# Exploring a nanobody interface with a plant lectin

The surface this nanobody covers on its target, a plant lectin, is made almost entirely of loops, where tryptophans and phenylalanines lie among polar and charged side chains. All structures and outcomes here are computational predictions, untested by experiment.

Target sequence: MEYSHEHRDGHSNPHRKAESSHVEVDPNHQGSFKVPIKALNIIWGNDPRFWQLISLSEEETQLTGFKDGAVLLQVNWIEVTGKVISSNFSKEAPASKYEIYYIVKFKVDAFGWHSVPIKFKVRINGEETVKSMNLESYREKNDVWHEIPGGEFSVVNESTAGNVEFGVFEVESDWWKGGMVLAGIKIKPKVDY

Starting binder sequence: EVQLVESGGGVVQPGGSLRLSCAASGFTFRRNPMYWYRQAAGIERELIASISVVGITTYVDSVKGRFTISRDNSENTMYLQMNSLRAEDTGLYYCARLRLSRSPNLEGLTYWGQGTLVTVSS

Backbone model:
């Protein structure tokens, strides 16, 4: 069995590393991208005590736009990251602003989300923004898929194209959290009015 | 201060039973998964059983069907019921609490009790 990620020969790595180039263009929404689980780094994501990869049902795939999910069973260290590179943007004129949505569901037995805020980070051109949010209000609506807004970024022109890095973090407390299912991340053009 | 105190070890004949306890304090017990490890002389500690915050249990193959992990959140206590004991079950038994980080080395991430000795001999 091959090791799934960046580890050396003969050693397993409990962390799930993103598989390169698996960001998908959303065929139903011009200028939007879908970032599936396989395109995400998930710390402890290869350890079945903490995370479990699952296939989503046909109905869930239709609702979320993703075929697979990552179940956060329980952790006291949340660190899930991804990136989009300039070649992933639409061939049409690029949108000036984008918003990042984390597509998640909370199981009825989800726990720990009341206790600490969750941080959403976006890094572009060497600058990082952080959005801190308590997710308990989403958890209270269990067993439905949410699109949680986890930051935004701007792409000014082709000469500023580069990597956009983003992620969801809770690495500051020892509070255990669990019962969340992540289907993926959607990046959508933000239209100003 | 985090404290884990194991008890219930002893000497038992093959085929016998023991029940281990782990009294926990210094953290919110009901909000933490808990683990049992064992260590035979001269080898590394091995995880043998776990119980999640919501009561889901796991076992390594060598103890599955013979050992049962449980917890009583009102008493801040975890248990390990050990049945059909074998000589190979002899060792020091630890309860454990984890604090994860980016480090893949779980030994450095684990709070341990002092252990309770189980000896299976005729």
């Amino acid at each position: 069995m091959e090791y799934s990620h960046e580890h050396r020969d003969g050693h397993s790595n409990p962390h799930r590393k993103a598989e390169s180039s698996h960001v998908e263009v959303d065929p139903n929404h011009q200028g939007s991208f879908k970032v599936p689980i396989k395109a995400l780094n998930i710390i402890w994501g290869n350890d079945p005590r903490f995370w479990q990869l699952i296939s989503l049902s046909e109905e869930e795939t239709q609702l979320t736009g993703f075929k697979d999910g990552a179940v956060l069973l329980q952790v006291n260290w949340i660190e899930v990251t991804g990136k989009v590179i300039s070649s992933n943007f639409s061939k049409e004129a690029p949108a000036s602003k984008y918003e990042i949505y984390y597509i998640v569901k909370f199981k009825v037995d989800a726990f720990g989300w009341h206790s600490v805020p969750i941080k959403f980070k976006v890094r572009i051109n060497g600058e990082e923004t952080v959005k801190s949010m308590n997710l308990e209000s989403y958890r209270e609506k269990n067993d439905v898929w949410h699109e949680i807004p986890g930051g935004e970024f701007s792409v000014v022109n082709e000469s500023t194209a580069g990597n956009v890095e983003f992620g969801v973090f809770e690495v500051e407390s020892d509070w255990w959290k669990g019962g969340m299912v992540l289907a993926g991340i959607k990046i959508k053009p933000k239209v100003d009015y | 201060e985090v404290q884990l105190v194991e008890s219930g070890g002893g000497v038992v004949q093959p085929g016998g039973s023991l029940r281990l306890s782990c009294a926990a304090s210094g953290f919110t017990f009901r909000r933490n998964p808990m683990y049992w490890y064992r260590q035979a002389a001269g080898i590394e500690r091995e995880l043998i059983a776990s119980i999640s915050v919501v009561g889901i249990t796991t076992y390594v193959d060598s103890v599955k069907g013979r050992f049962t992990i449980s917890r009583d959140n009102s008493e801040n206590t975890m248990y390990l019921q050990m049945n059909s004991l074998r000589a190979e079950d002899t060792g020091l038994y630890y309860c454990a609490r984890l604090r994860l980080s980016r480090s893949p080395n779980l030994e450095g991430l684990t709070y341990w009790g002092q252990g309770t000795l189980v000896t299976v001999s005729s």

Residues are numbered sequentially along each chain, without an antibody numbering scheme. Of the binder's recognition loops, CDR1 lies by target W175 and W176, CDR2 meets target F111, and CDR3 crosses target W44, F50 and W77. Each design is built on and compared with the template, the best design so far.

## T28A

The computed result for T28A is essentially unaltered binding. Neither threonine nor alanine at this CDR1 position keeps a consistent contact with the target, so there seems little to lose. The starting binder remains the template.

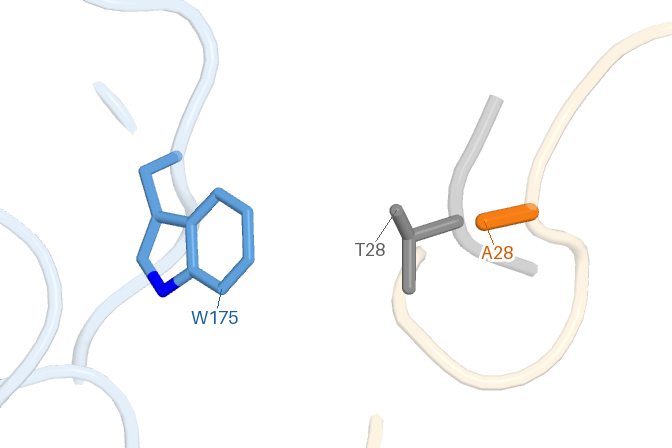
T28A is shown near target W175, with the old side chain gray, the new one orange and target residues blue. Here and below, any dashes link polar atoms that lie close in one sampled model; a bond that most other predictions lack is treated as absent in the text.

## P104V+L106Y

Predicted affinity for P104V+L106Y stays about the same. In CDR3, valine keeps the proline's contact with target P14 and adds H15 and W44, while tyrosine gives up the leucine's contact with target W44. Gain and loss may cancel, or neither may matter much. The pair is not kept.

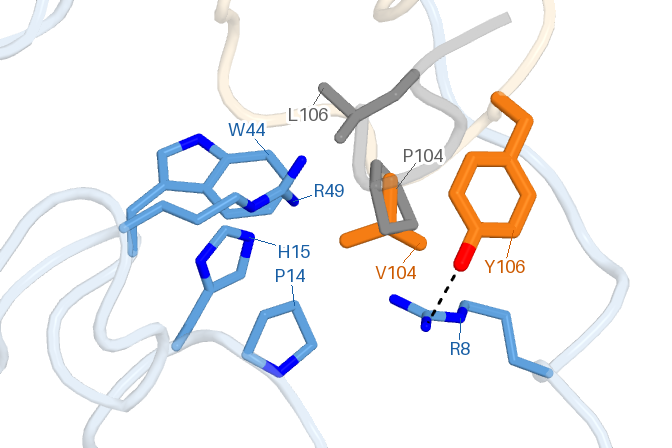
P104V+L106Y is shown with target P14, H15, W44 and R49.

## S101L+R102S

S101L+R102S probably leaves the binder holding the target far less tightly. In the template, these CDR3 residues make backbone hydrogen bonds to target W44 and H15, and the arginine forms a salt bridge with target E79. Those bonds disappear as the binder moves, leaving leucine against target N76 and serine grazing W77. This design alone cannot divide the blame between the substitutions.

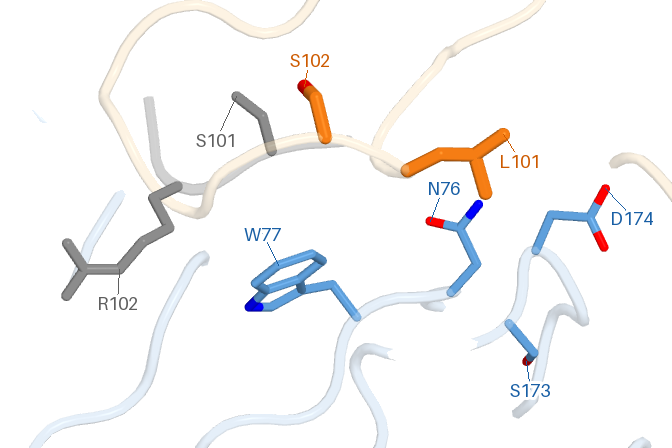
S101L+R102S is shown with target N76, W77 and D174, the old binder overlaid on the new pose.

## S101L

For S101L alone, the computed binding is weaker. Serine rests against target W77 and makes a backbone hydrogen bond to W44, whereas leucine only brushes both. The binder repositions, and its L100 loses a backbone hydrogen bond to target N76. A small side chain may be what lets this stretch of backbone approach the target.

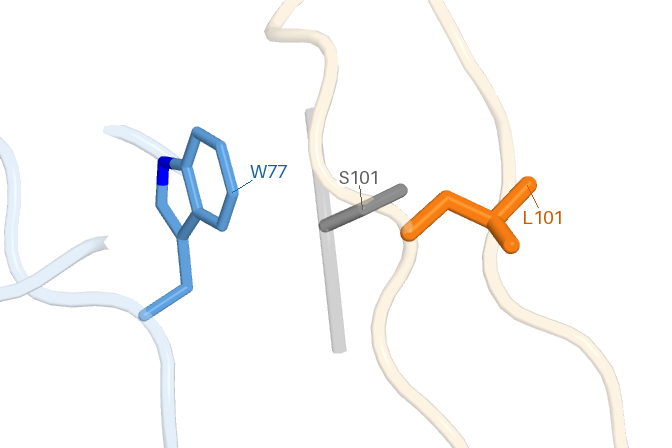
S101L is shown beside target W77.

## P33Q+L100Y

Predicted affinity for P33Q+L100Y goes down. In CDR1, glutamine keeps the proline's contact with target W176 but loses Q74. In CDR3, leucine nestles among target W44, F50, V75, N76 and W176; tyrosine loses V75 and adds a hydrogen bond to target R49, and the binder settles differently. The ring may be too bulky for this largely hydrophobic pocket, though either substitution could be responsible.

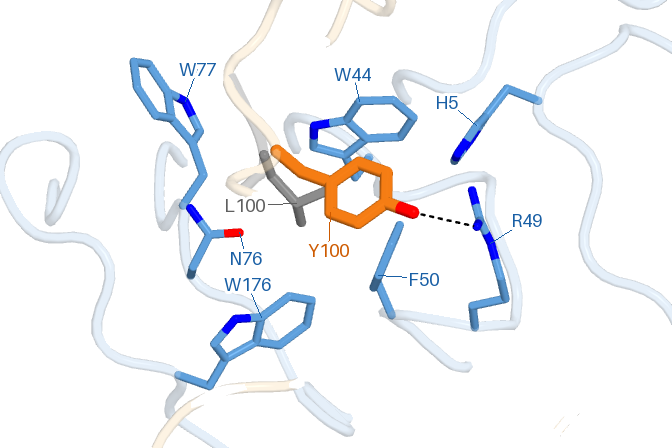
L100Y is shown among target W44, R49, F50, N76 and W176.

## S52M+V54I

With S52M+V54I, the binder is expected to hold the target more tightly. In CDR2, methionine lies against target Q74, which serine hardly reaches, and isoleucine extends the valine's contact with target F111 to D109. The larger nonpolar side chains plausibly fill spare room at the interface. Both enter the template.

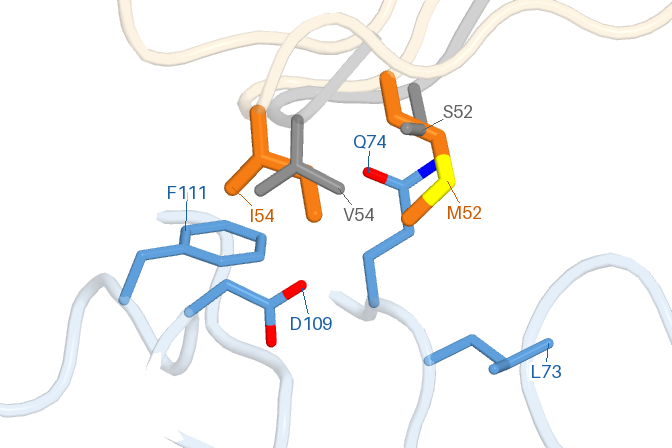
S52M+V54I is shown with target L73, Q74, D109 and F111.

## P104L

Computed binding for P104L is about unchanged. Leucine touches target H15 as well as the P14 that proline already meets, but the extra contact apparently adds little. The template keeps proline.

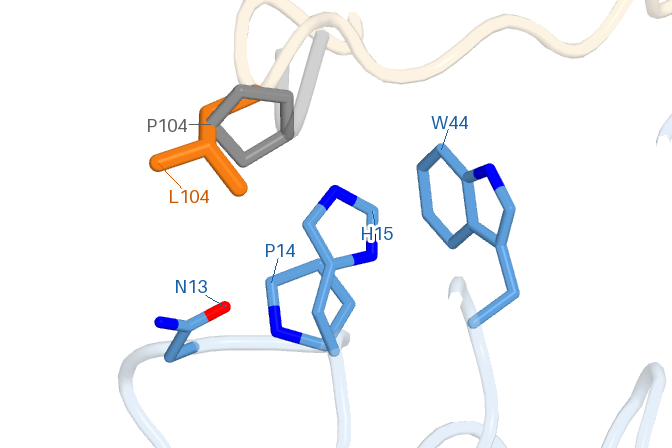
P104L is shown near target P14, H15 and W44.

## R102K+S103T

Predicted affinity for R102K+S103T falls. Lysine preserves the arginine's interactions with target H15, W77 and E79 and also reaches I43. Threonine, like serine, only skims target H15 and W44. The contacts do not explain the decline.

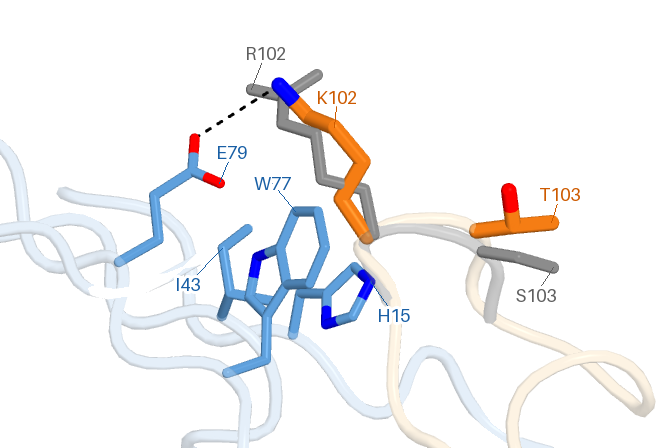
R102K+S103T is shown with target H15, I43, W77 and E79.

## N32H+S103T

N32H+S103T is expected to loosen the binder's hold. The CDR1 asparagine hydrogen-bonds to target W176, while histidine merely leans on it. Threonine remains marginal, brushing target W44, and binder L109 loses its contact with that tryptophan. The missing hydrogen bond is a plausible cause, but S103T appears in the previous design too and may contribute.

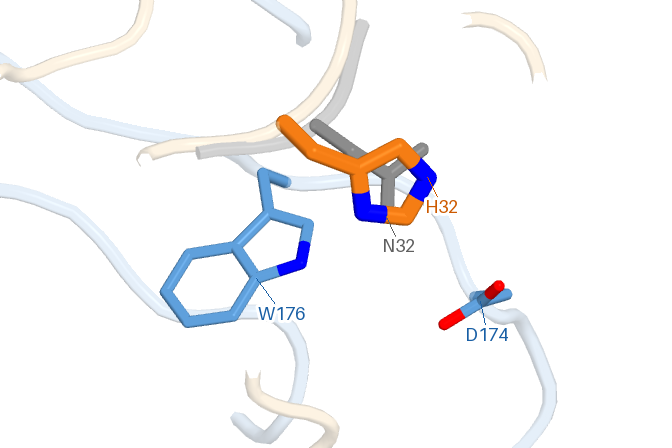
N32H is shown beside target D174 and W176.

## L100V

The computed result for L100V is weaker binding. Valine retains the contacts with target W44 and F50 and the backbone hydrogen bond to N76, but no longer reaches V75 or W176. It is one carbon shorter than leucine, which suggests that the pocket needs reach as well as hydrophobicity.

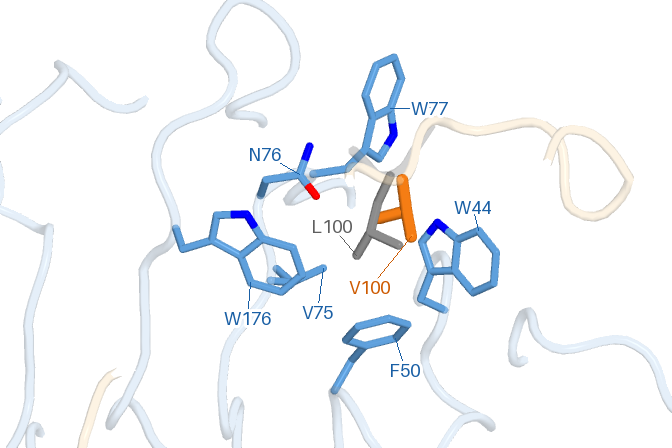
L100V is shown among target W44, F50, V75, N76 and W176.

## R102S

Predicted affinity for R102S holds roughly steady. Serine gives up the salt bridge to target E79 but keeps the backbone hydrogen bond to H15 and the contact with W77. Exposed salt bridges often contribute little because water competes for both charges, which may apply here. Arginine stays in the template.

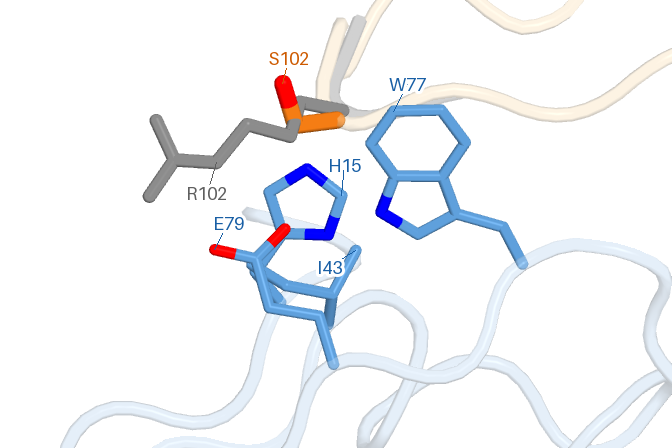
R102S is shown with target H15, W77 and E79.

## M52S

The reversion M52S is expected to make binding less tight. Serine scarcely reaches target Q74, and neighboring binder V53 loses its backbone hydrogen bond to that residue. Binder L109 also leaves target W44. Because I54 is still present, this design isolates a contribution from methionine, which may steady CDR2 against the target.

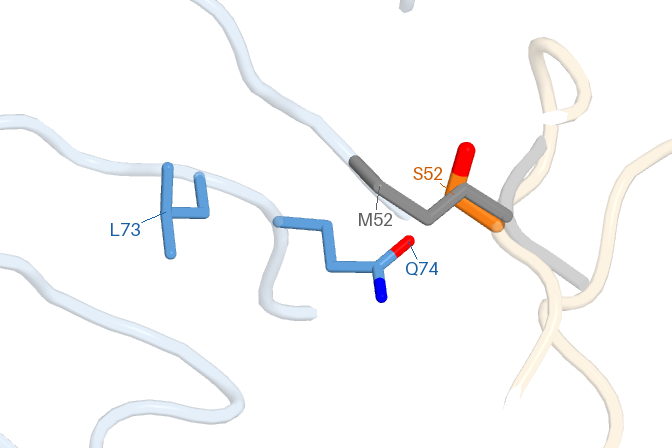
M52S is shown beside target L73 and Q74.

## I54R

For I54R, computed binding is weaker. Arginine touches target D109 and F111, just as isoleucine does, but forms no salt bridge with the aspartate. It may pay the cost of partly burying a charge and get little back.

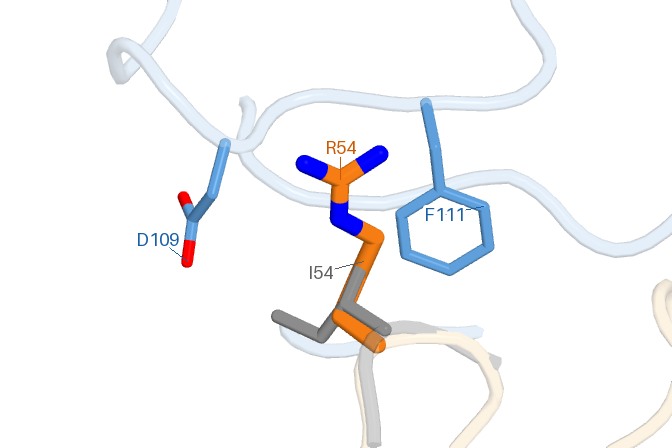
I54R is shown with target D109 and F111.

## S103R

Predicted affinity for S103R drops. Serine lightly touches target H15 and W44, arginine finds no lasting partner, and binder L109 loses contact with target W44. With so little direct contact at stake, the effect may come through the shape of CDR3.

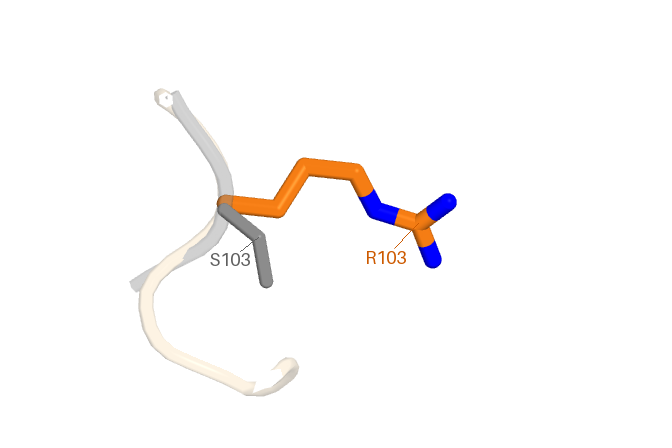
S103R is shown with no target residue near enough to draw.

## L98P

L98P is expected to tighten the binder's hold. Proline keeps the leucine's contact with target W176 and gives up F50, which binder L106 now meets. Its ring restricts the backbone and may favor a CDR3 shape that suits the target. Binder L109 again leaves target W44, so that loss alone is a poor guide to outcome. P98 joins the template.

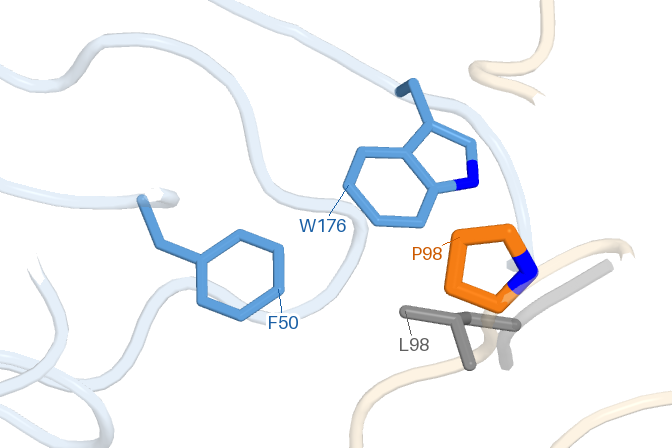
L98P is shown with target F50 and W176.

## N32L

Computed binding for N32L is far weaker. The binder can no longer be placed reliably, so its new contacts cannot be read. Leucine is close to asparagine in size, but its side chain cannot hydrogen-bond to target W176. Together with the histidine design, this suggests that the bond matters.

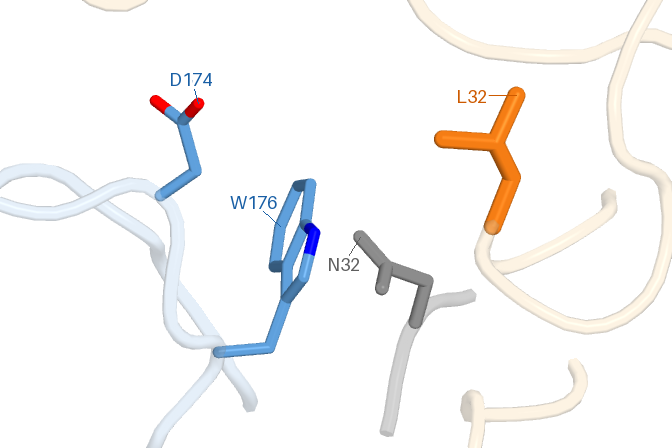
N32L is shown near target D174 and W176.

## P33N

Predicted affinity for P33N falls sharply. Asparagine still touches target W176 and gains a hydrogen bond to Q74. However, binder N32 loses its hydrogen bond to target W176, and binder V53 its backbone bond to target Q74. Proline's rigidity may position these neighbors, a reading compatible with the earlier design containing P33Q.

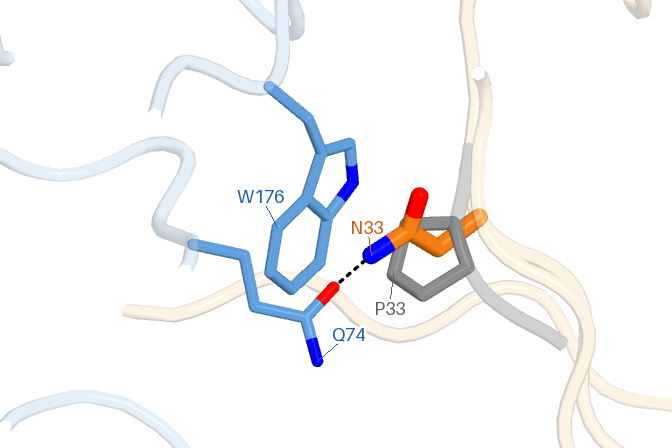
P33N is shown with target Q74 and W176.

## R31N

With R31N, the binder is expected to grip the target more tightly. Arginine lies against target W175; asparagine keeps that contact, adds W176 and hydrogen-bonds to its backbone. Binder T28 now meets target W175, while binder R97 loses its salt bridge to target D174. The shorter, neutral side chain may let CDR1 sit closer to the tryptophans. This substitution is kept.

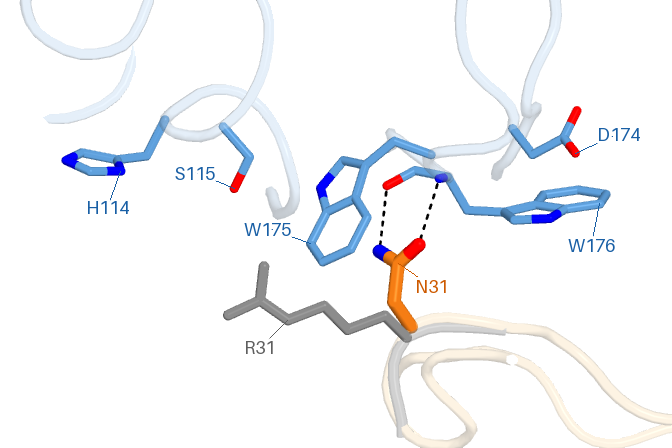
R31N is shown with target D174, W175 and W176.

## The design carrying R31N+S52M+V54I+L98P

The best design overall combines these four substitutions. It is predicted to bind far better than the starting binder, and its interface is modeled with confidence.

Final binder sequence: EVQLVESGGGVVQPGGSLRLSCAASGFTFRNNPMYWYRQAAGIERELIASIMVIGITTYVDSVKGRFTISRDNSENTMYLQMNSLRAEDTGLYYCARPRLSRSPNLEGLTYWGQGTLVTVSS

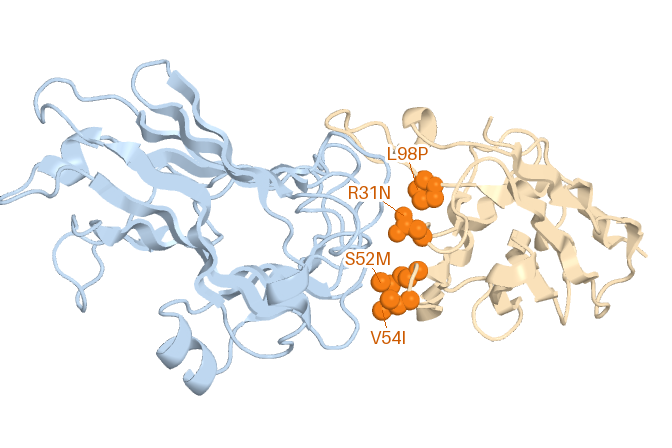
The final complex is shown with the target pale blue, the binder pale orange and the substituted side chains as orange spheres.

## What this target wants from a binder

In CDR3, the predictions favor leucine at binder position 100 to fill the pocket lined by target W44, F50, V75 and W176, with proline at 98 and small serines at 101 and 103. Binder residues 100 to 102 supply backbone hydrogen bonds, while the salt bridges to target E79 and D174 each appear dispensable.

In CDR1, they favor asparagines at 31 and 32, both hydrogen-bonded to target W176, followed by proline at 33. In CDR2, they favor sizable nonpolar side chains: methionine at 52 against target L73 and Q74, and isoleucine at 54 against target D109 and F111, although its advantage over valine is not isolated.

The predictions argue most strongly against leucine at binder position 32, asparagine at 33 and the pair S101L+R102S. They also discourage shortening the side chain at 52 or 100, adding bulk at 101, and placing arginine at 54 or 103.